# Fitting a two-helix interface to RecX

The starting design is a 65-residue minibinder that lays two helices against regulatory protein RecX from Gammaproteobacteria. Every structure and binding effect described here is a model prediction, and none should be taken as an experimental finding.

Target sequence: MDLLARREHSRQELERKLISREFSQGTVSQVLDALRAEGLQDDQRFVEAFVRSRVTRGKGPLKVMAELGERGIDMNMAEDALAESGADWASIAEAAIQKRFGGQPAIDFKDRARRLRFLAQRGFTREQSQAAVSSARDARAAVTDEET

Starting design: MARRRRSDEDDAEAIKAAFRAMRDLYNDGSAHDRDYRLDRLVMLAEAFERMERRRRRDDEDGRDA

The two are predicted to dock like this:
Amino acid sequence: MDLLARREHSRQELERKLISREFSQGTVSQVLDALRAEGLQDDQRFVEAFVRSRVTRGKGPLKVMAELGERGIDMNMAEDALAESGADWASIAEAAIQKRFGGQPAIDFKDRARRLRFLAQRGFTREQSQAAVSSARDARAAVTDEET
Amino acid sequence: MARRRRSDEDDAEAIKAAFRAMRDLYNDGSAHDRDYRLDRLVMLAEAFERMERRRRRDDEDGRDA
């Protein structure tokens, strides 16, 4: 049996679970500190695993940052983890467009706007989104746009 | 105030035993069925609270000893 099983947890996730069981703040703090000292919980490991999972699922950096913040990860740690992931956000956005809309370029301005909105919803920056949508157009336009 | 007696060492050993059980559970991979991690966290928190209650009670009694 391949139990893929061990999921990292942020300190804040475990804190919420213990507080919801009505343990005192002092007890919760002692438990969490002890878990870290034993190597059973580590926010850095959590962040690394979280970023990798979200990248694999095709999420953009703004969405990943927001979700990490919800889990108690400070902005500097989250930014460092995104940078260290080596994710090529432009290529990830291109793949998301190709999967959702196919390899054809946008047929008009309305279709282009729909594609940009889709990528914004996935958490890509404006620049990443514009590059991804234009890349599909450029591949198509290189065949058809030779006269102008 | 009174130094920790043998019962303090027993409480410390109970905490260490709870950590060992949690570590074995995480390393074994069986901990991932449902809420086993939460159950083990609760057991650890209960052990810490028992130790703290015992320490407070011993300090009160130790004023006489």
């Amino acid at each position: 049996m391949d139990l893929l099983a061990r999921r990292e947890h942020s300190r804040q996730e475990l804190e919420r679970k213990l507080i919801s069981r009505e343990f005192s703040q002092g007890t919760v703090s002692q438990v969490l500190d002890a878990l870290r000292a034993e190597g059973l919980q580590d926010d850095q490991r959590f962040v690394e695993a979280f970023v990798r999972s979200r990248v694999t699922r095709g999420k953009g950096p703004l969405k990943v940052m927001a979700e990490l913040g919800e889990r108690g990860i400070d902005m500097n740690m989250a930014e460092d983890a995104l940078a260290e992931s080596g994710a090529d956000w432009a290529s990830i956005a291109e793949a998301a467009i190709q999967k959702r809309f196919g390899g054809q370029p946008a047929i008009d301005f309305k279709d282009r706007a729909r594609r940009l909105r889709f990528l914004a919803q996935r958490g890509f920056t404006r620049e990443q989104s514009q590059a991804a949508v234009s890349s599909a157009r450029d591949a198509r336009a290189a065949v058809t746009d030779e006269e102008t | 105030m009174a130094r920790r007696r043998r019962s303090d060492e027993d409480d410390a050993e109970a905490i260490k035993a709870a950590f060992r059980a949690m570590r074995d559970l995480y390393n074994d991979g069986s901990a991932h069925d449902r809420d086993y991690r939460l159950d083990r966290l609760v057991m650890l928190a209960e052990a810490f609270e028992r130790m703290e209650r015992r320490r407070r009670r011993d300090d009160e009694d130790g004023r006489d000893a």

The binder's first helix sets Phe19, Met22, Arg23 and Tyr26 against the target around Leu35 and Leu40. Along its second helix, Leu41, Val42, Leu44, Ala45 and Phe48 cover a hydrophobic face that includes the target's Leu14, Phe23, Val31 and Leu35. At the polar end, the binder's Asn27 and Arg37 make hydrogen bonds to the target between Ala5 and His9.

Each trial changes the best design so far, called the template, and is compared with it.

## Along the binder's second helix

Which way does Ala47Ser move binding? Downward, by prediction. The binder's Ala47 has no steady contact with the target, yet the serine variant cannot be placed reliably. The contacts do not explain this, though serine favors a helix less than alanine does and may unsettle this one.

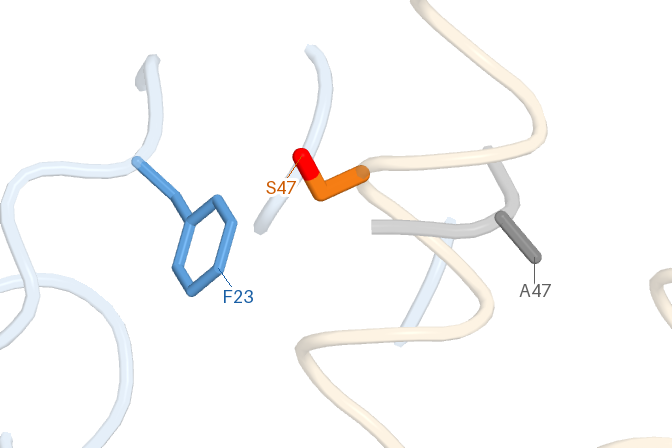
Ala47Ser near the target's Phe23, with the variant laid onto the earlier pose; close-ups show the old side chain in gray, the new one in orange and target residues in blue. The close-ups each come from a single predicted structure, whose polar contacts are dashed; a bond that most other predictions lack is treated as absent in the text.

Is Leu44Phe a gain, a loss or neither? A predicted loss. The binder's Leu44 rests against the target's Val31 and Leu35, and with phenylalanine there is no trustworthy pose. Both side chains are hydrophobic, so the larger, rigid ring probably has the wrong shape for this spot.

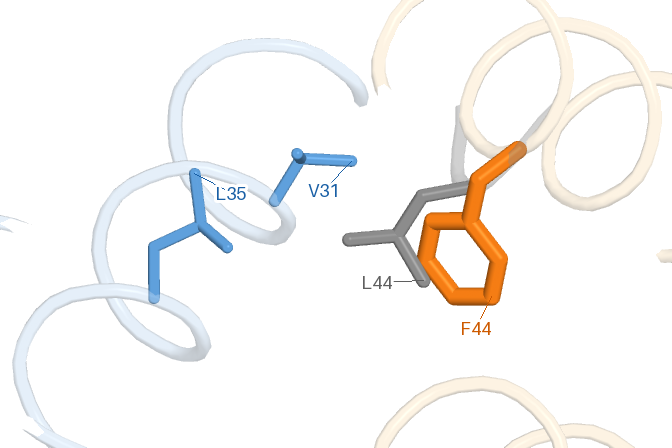
Leu44Phe with the target's Val31 and Leu35.

Would Leu41Phe be a step backward? Yes, modelled binding worsens. Leucine here meets the target's Leu14, while the variant's position on the target is uncertain. The likely reading is that an aromatic ring crowds a space that a branched aliphatic side chain fits.

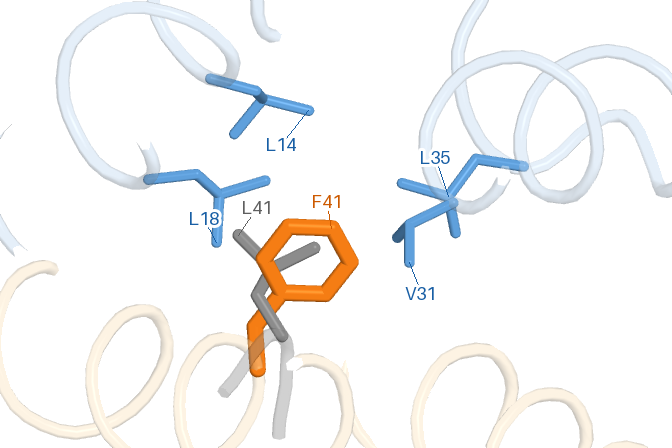
Leu41Phe with the target's Leu14, Leu18, Val31 and Leu35.

Is the Leu38Gln variant worse at binding than the template? Yes, it is predicted to be worse. The binder's Leu38 lies against the target's Lys17, and the glutamine variant finds no dependable placement. Lysine has a long hydrocarbon stem beneath its charge, which leucine may cover better than a polar side chain can.

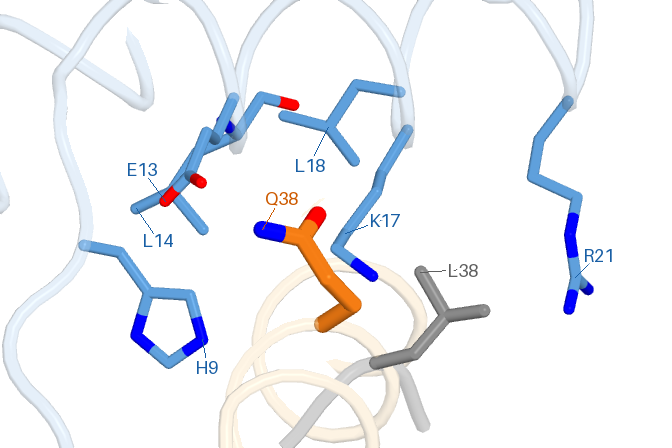
Leu38Gln, laid onto the earlier pose, with the target's His9, Leu14, Lys17 and Arg21 among the residues drawn.

Would Leu41Tyr/Glu49Leu leave the binder binding any differently? Yes, more weakly in the prediction. In the template, Leu41 touches the target's Leu14, and Glu49 touches its Phe23 and Thr27. The variant's pose is too uncertain to read. Tyrosine may crowd position 41 as phenylalanine seems to, but this trial cannot divide the blame between the changes.

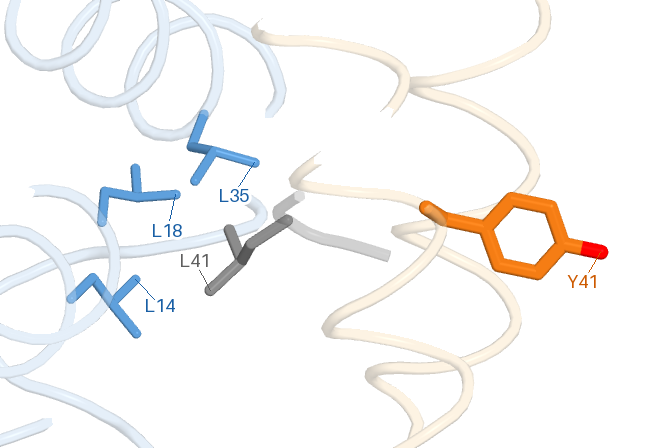
Leu41Tyr, laid onto the earlier pose, with the target's Leu14, Leu18 and Leu35.

In which direction does Glu46Phe shift binding? Predicted binding deteriorates. The binder's Glu46 sits against the target's Phe23, so a second ring might seem a natural partner, but no convincing complex emerges. Having an aromatic neighbor does not guarantee the room or the angle for stacking.

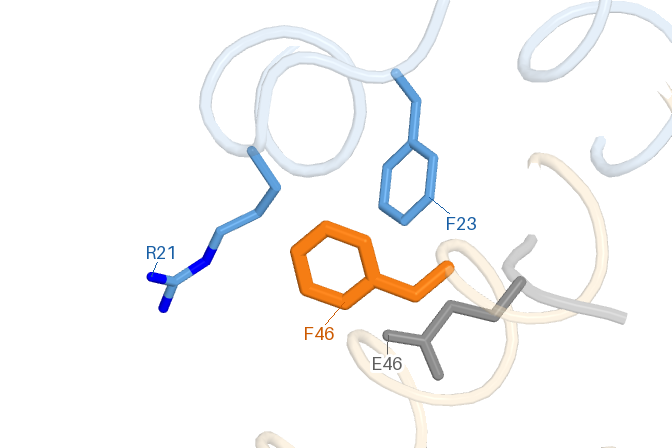
Glu46Phe with the target's Arg21 and Phe23.

Gain, loss or no change from Ala45Trp? A computed loss. The methyl group of the binder's Ala45 meets the target's Phe23, and the tryptophan variant has no reliable pose. Where so small a side chain already reaches the target, the largest one probably holds the surfaces apart.

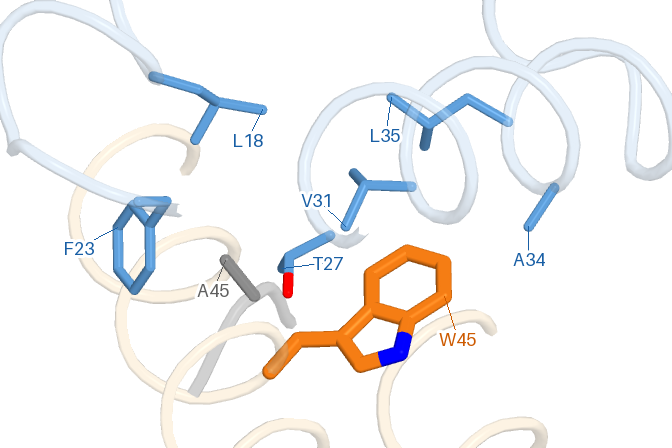
Ala45Trp, laid onto the earlier pose, with the target's Leu18, Phe23, Thr27 and Val31 among the residues drawn.

## Around the target's Arg7 and Phe23

Would Arg34Asp set the binder back? No, it is a predicted step forward. Arg34, on the binder's second helix, has no steady target contact, whereas aspartate forms a salt bridge with the target's Arg7. Reversing the charge plausibly turns repulsion into attraction beside this arginine-rich stretch.

Elsewhere, the binder's Arg23 gains a hydrogen bond to the backbone of the target's Glu38, and its Asn27 loses one to the target's Arg6. Asp34 joins the template.

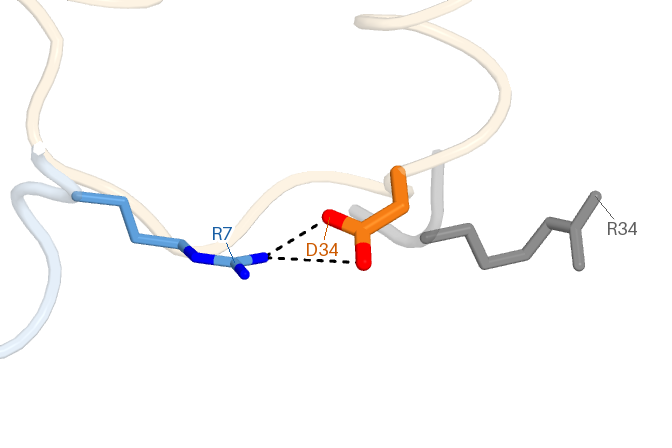
Arg34Asp with the target's Arg7.

Does Gly29Trp/Leu38Asp bind worse than the template? Yes, according to the prediction. Gly29, in the binder's loop, has no steady contact, while tryptophan reaches the target's Arg6. Asp38 stays against the target's Lys17 and adds a salt bridge to it, but the binder's Met22 loses touch with the target's Leu35.

New contacts need not add up to a better design. Giving up leucine's hydrophobic cover may be costly, as with Leu38Gln, although neither change is tested alone.

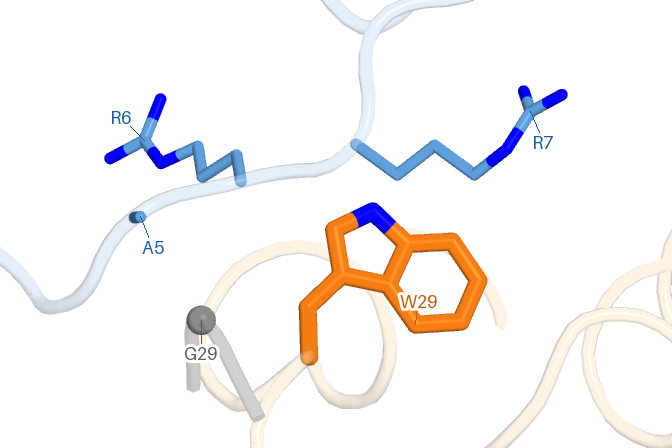
Gly29Trp with the target's Ala5, Arg6 and Arg7.

Does Glu49Gln make any difference to binding? Yes, the variant is expected to bind more strongly. On the binder's second helix, glutamine touches the target's Phe23 just as glutamate does. Elsewhere, the binder's Tyr26 settles against the target's Arg7, and its Arg37 against the target's His9.

Glutamine keeps glutamate's size and polarity without the charge, which may suit the edge of an aromatic ring. Gln49 is carried forward with Asp34.

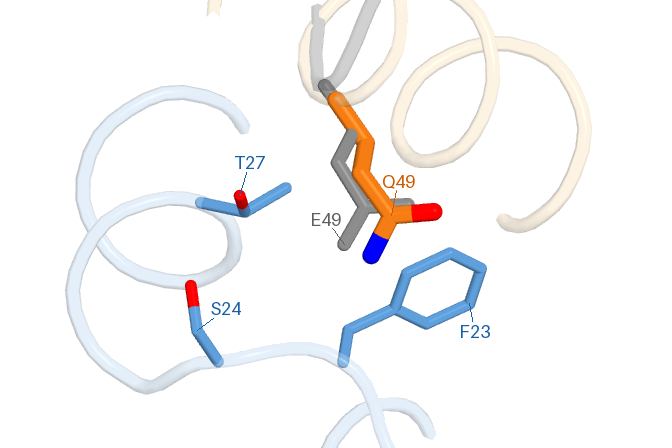
Glu49Gln with the target's Phe23, Ser24 and Thr27.

Does Ser30Gly move binding up, down or not at all? Down, as modelled. Ser30 in the binder's loop has no steady contact, and glycine only grazes the target's Ala5 and Arg6. The binder's Tyr26 gains contact with the target's Leu40 but loses its packing and backbone hydrogen bond with Arg7, and the binder's Arg37 stops packing against the target's His9. A more flexible loop may hold these neighbors less well.

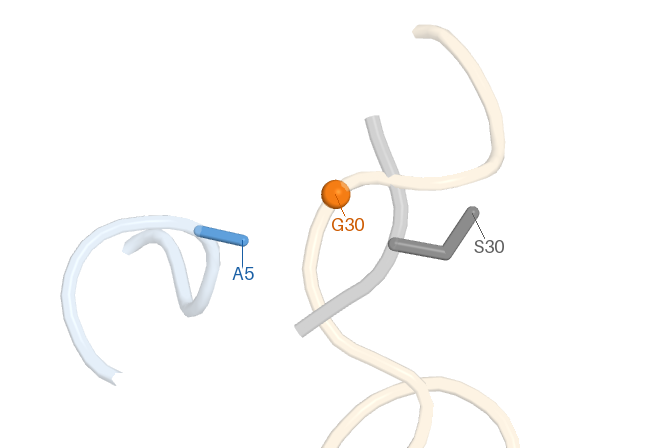
Ser30Gly with the target's Ala5.

Is Tyr26Trp a gain, a loss or no change? The prediction is a loss. At the end of the binder's first helix, Tyr26 lies against the target's Arg7 and Glu8, with a backbone hydrogen bond to Arg7 and further hydrogen bonds to Glu8 and Arg45. Tryptophan instead meets the target's His9 and Leu40 and bonds to the Leu40 backbone.

The binder's Asp34 regains its salt bridge to the target's Arg7, which the template lacks at this point, but its Arg37 loses packing against His9. The bulkier ring may disturb the fit around it.

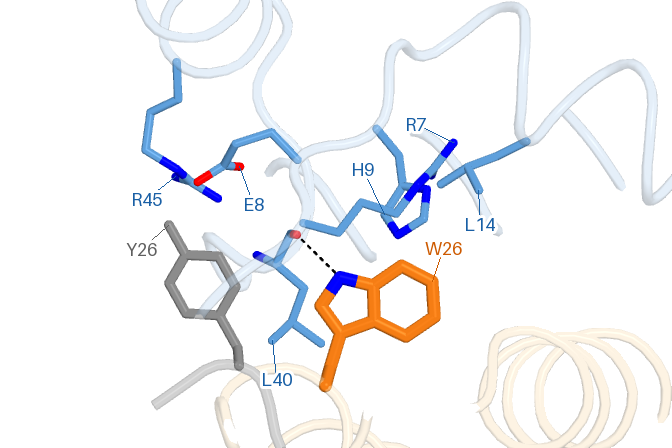
Tyr26Trp with the target's Arg7, Glu8, His9, Leu40 and Arg45 among the residues drawn.

Would Tyr26Ala be a step backward? No, in the prediction it is more like standing still. Alanine keeps none of tyrosine's steady contacts, while the binder's Met22 picks up the target's Leu40, perhaps compensating. Tyrosine's hydrogen bonds thus look dispensable, and tryptophan's problem is more likely its bulk than their loss. The template keeps Tyr26.

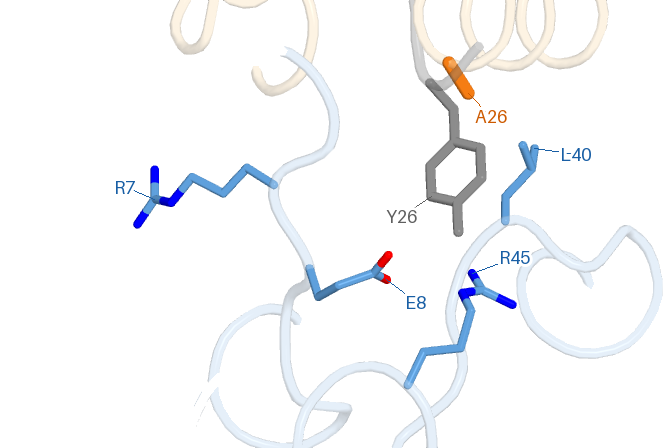
Tyr26Ala with the target's Arg7, Glu8, Leu40 and Arg45.

## Along the target's helix from Thr27 to Glu38

Is the Phe48Met variant a worse binder than the template? No, the two are predicted to be about equivalent. The binder's Phe48 covers the target's Val31 and Ala34. Methionine covers both and reaches Gln30, though the binder's Leu41 loses contact with the target's Leu14. This patch seems to accept a hydrophobic side chain with or without a ring. Phe48 stays.

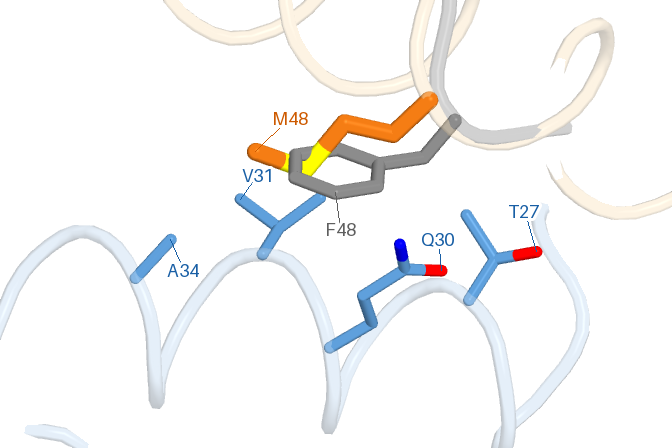
Phe48Met with the target's Thr27, Gln30, Val31 and Ala34.

Would Phe19Leu/Gly29Pro alter binding? Yes, computed binding is stronger. On the binder's first helix, Phe19 spans the target's Ala34, Leu35, Glu38 and Leu40, while leucine touches only Glu38. In the loop, Gly29 just brushes the target's Leu3 and Arg7, whereas proline rests against Arg7. The binder's Tyr26 also gains the target's Leu40, and its Arg37 bonds to the backbone of the target's Arg6.

Proline may steady the loop, and leucine may let the first helix seat more easily, but neither can be credited alone. Both enter the template.

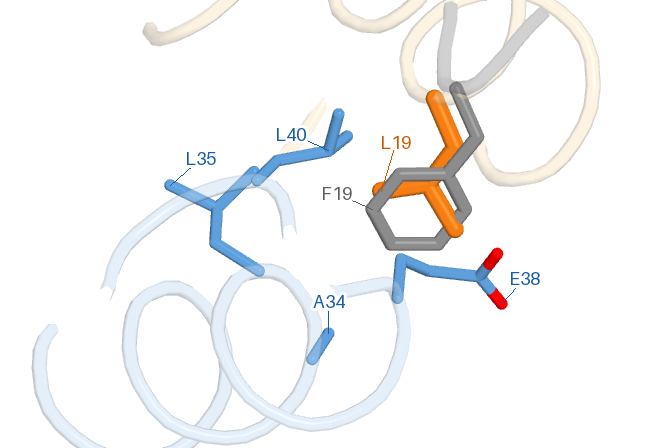
Phe19Leu with the target's Ala34, Leu35, Glu38 and Leu40.

Which way does binding go with Gln49Leu? Sharply downward in the prediction. The binder's Gln49 touches the target's Phe23, and with leucine the complex no longer has a credible pose. Leucine here was also part of an earlier variant that fared worse, and now it is tested alone. This edge appears to prefer a long, polar side chain to a branched hydrophobic one.

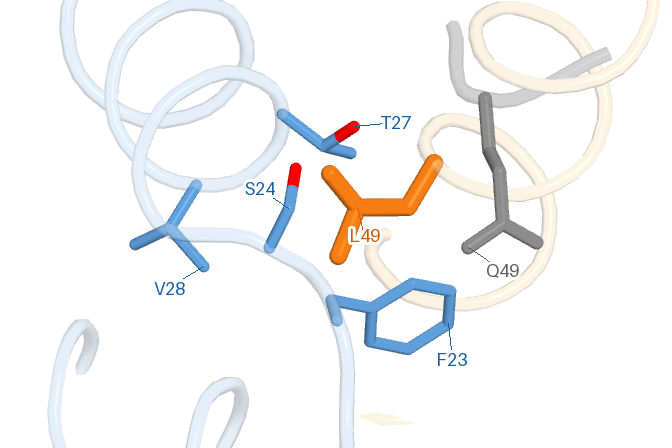
Gln49Leu, laid onto the earlier pose, with the target's Phe23, Ser24, Thr27 and Val28.

Gain, loss or no change from Leu19Tyr? A large predicted loss. The binder's Leu19 lies against the target's Glu38, and the tyrosine variant cannot be docked with any certainty. Phenylalanine was accommodated here in earlier templates, so a ring alone is an incomplete explanation. The added hydroxyl may fit poorly, or the present template may leave less room.

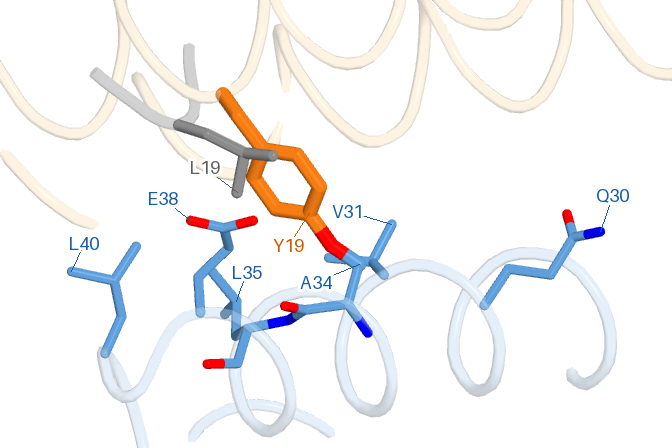
Leu19Tyr with the target's Ala34, Leu35, Glu38 and Leu40 among the residues drawn.

## What RecX wants from a binder

The best design carries Phe19Leu/Gly29Pro/Arg34Asp/Glu49Gln. It is predicted to bind far better than the starting design, and its interface is modelled with confidence.

Final design: MARRRRSDEDDAEAIKAALRAMRDLYNDPSAHDDDYRLDRLVMLAEAFQRMERRRRRDDEDGRDA

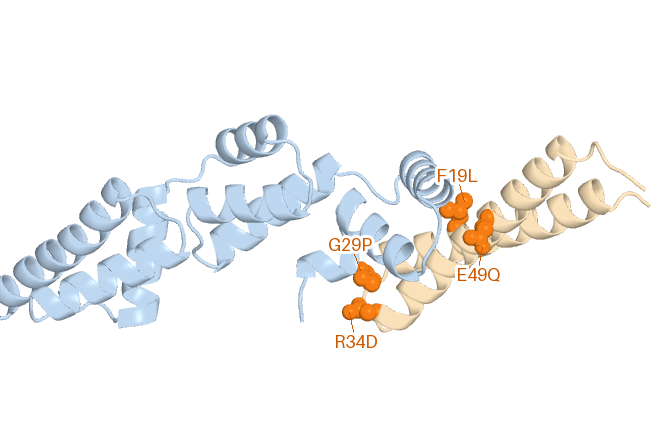
The whole final complex, with the target in pale blue, the binder in pale orange and the side chains that differ from the start as orange spheres.

The predictions favor a closely fitted hydrophobic strip on the binder's second helix. Leu38 lies along the target's Lys17 and Arg21, Leu41 meets its Leu14 and Leu18, and Leu44 covers its Val31 and Leu35. The binder's Val42 and small Ala45 sit against the target's Phe23, and position 48 takes phenylalanine or methionine. At the rim of this strip, the favored residues are polar: Glu46 and neutral Gln49.

Near the target's Arg7, the predictions prefer aspartate to arginine at binder position 34, although its salt bridge is absent from the final model. They also favor Pro29 in the loop together with Leu19 on the first helix. The binder's Arg37 bonds to the target's Arg6 backbone and His9, its Arg23 pairs with Glu38, and its Met22 covers Leu35, though none of these three was varied. Position 26 accepts tyrosine or alanine.

The predictions chiefly argue against added bulk: aromatic rings at binder positions 41, 44, 45 and 46, tryptophan at 26 and tyrosine at 19. They also disfavor leucine at 49, glutamine at 38, and changes that may loosen the binder's own structure, such as glycine at 30 or serine at 47.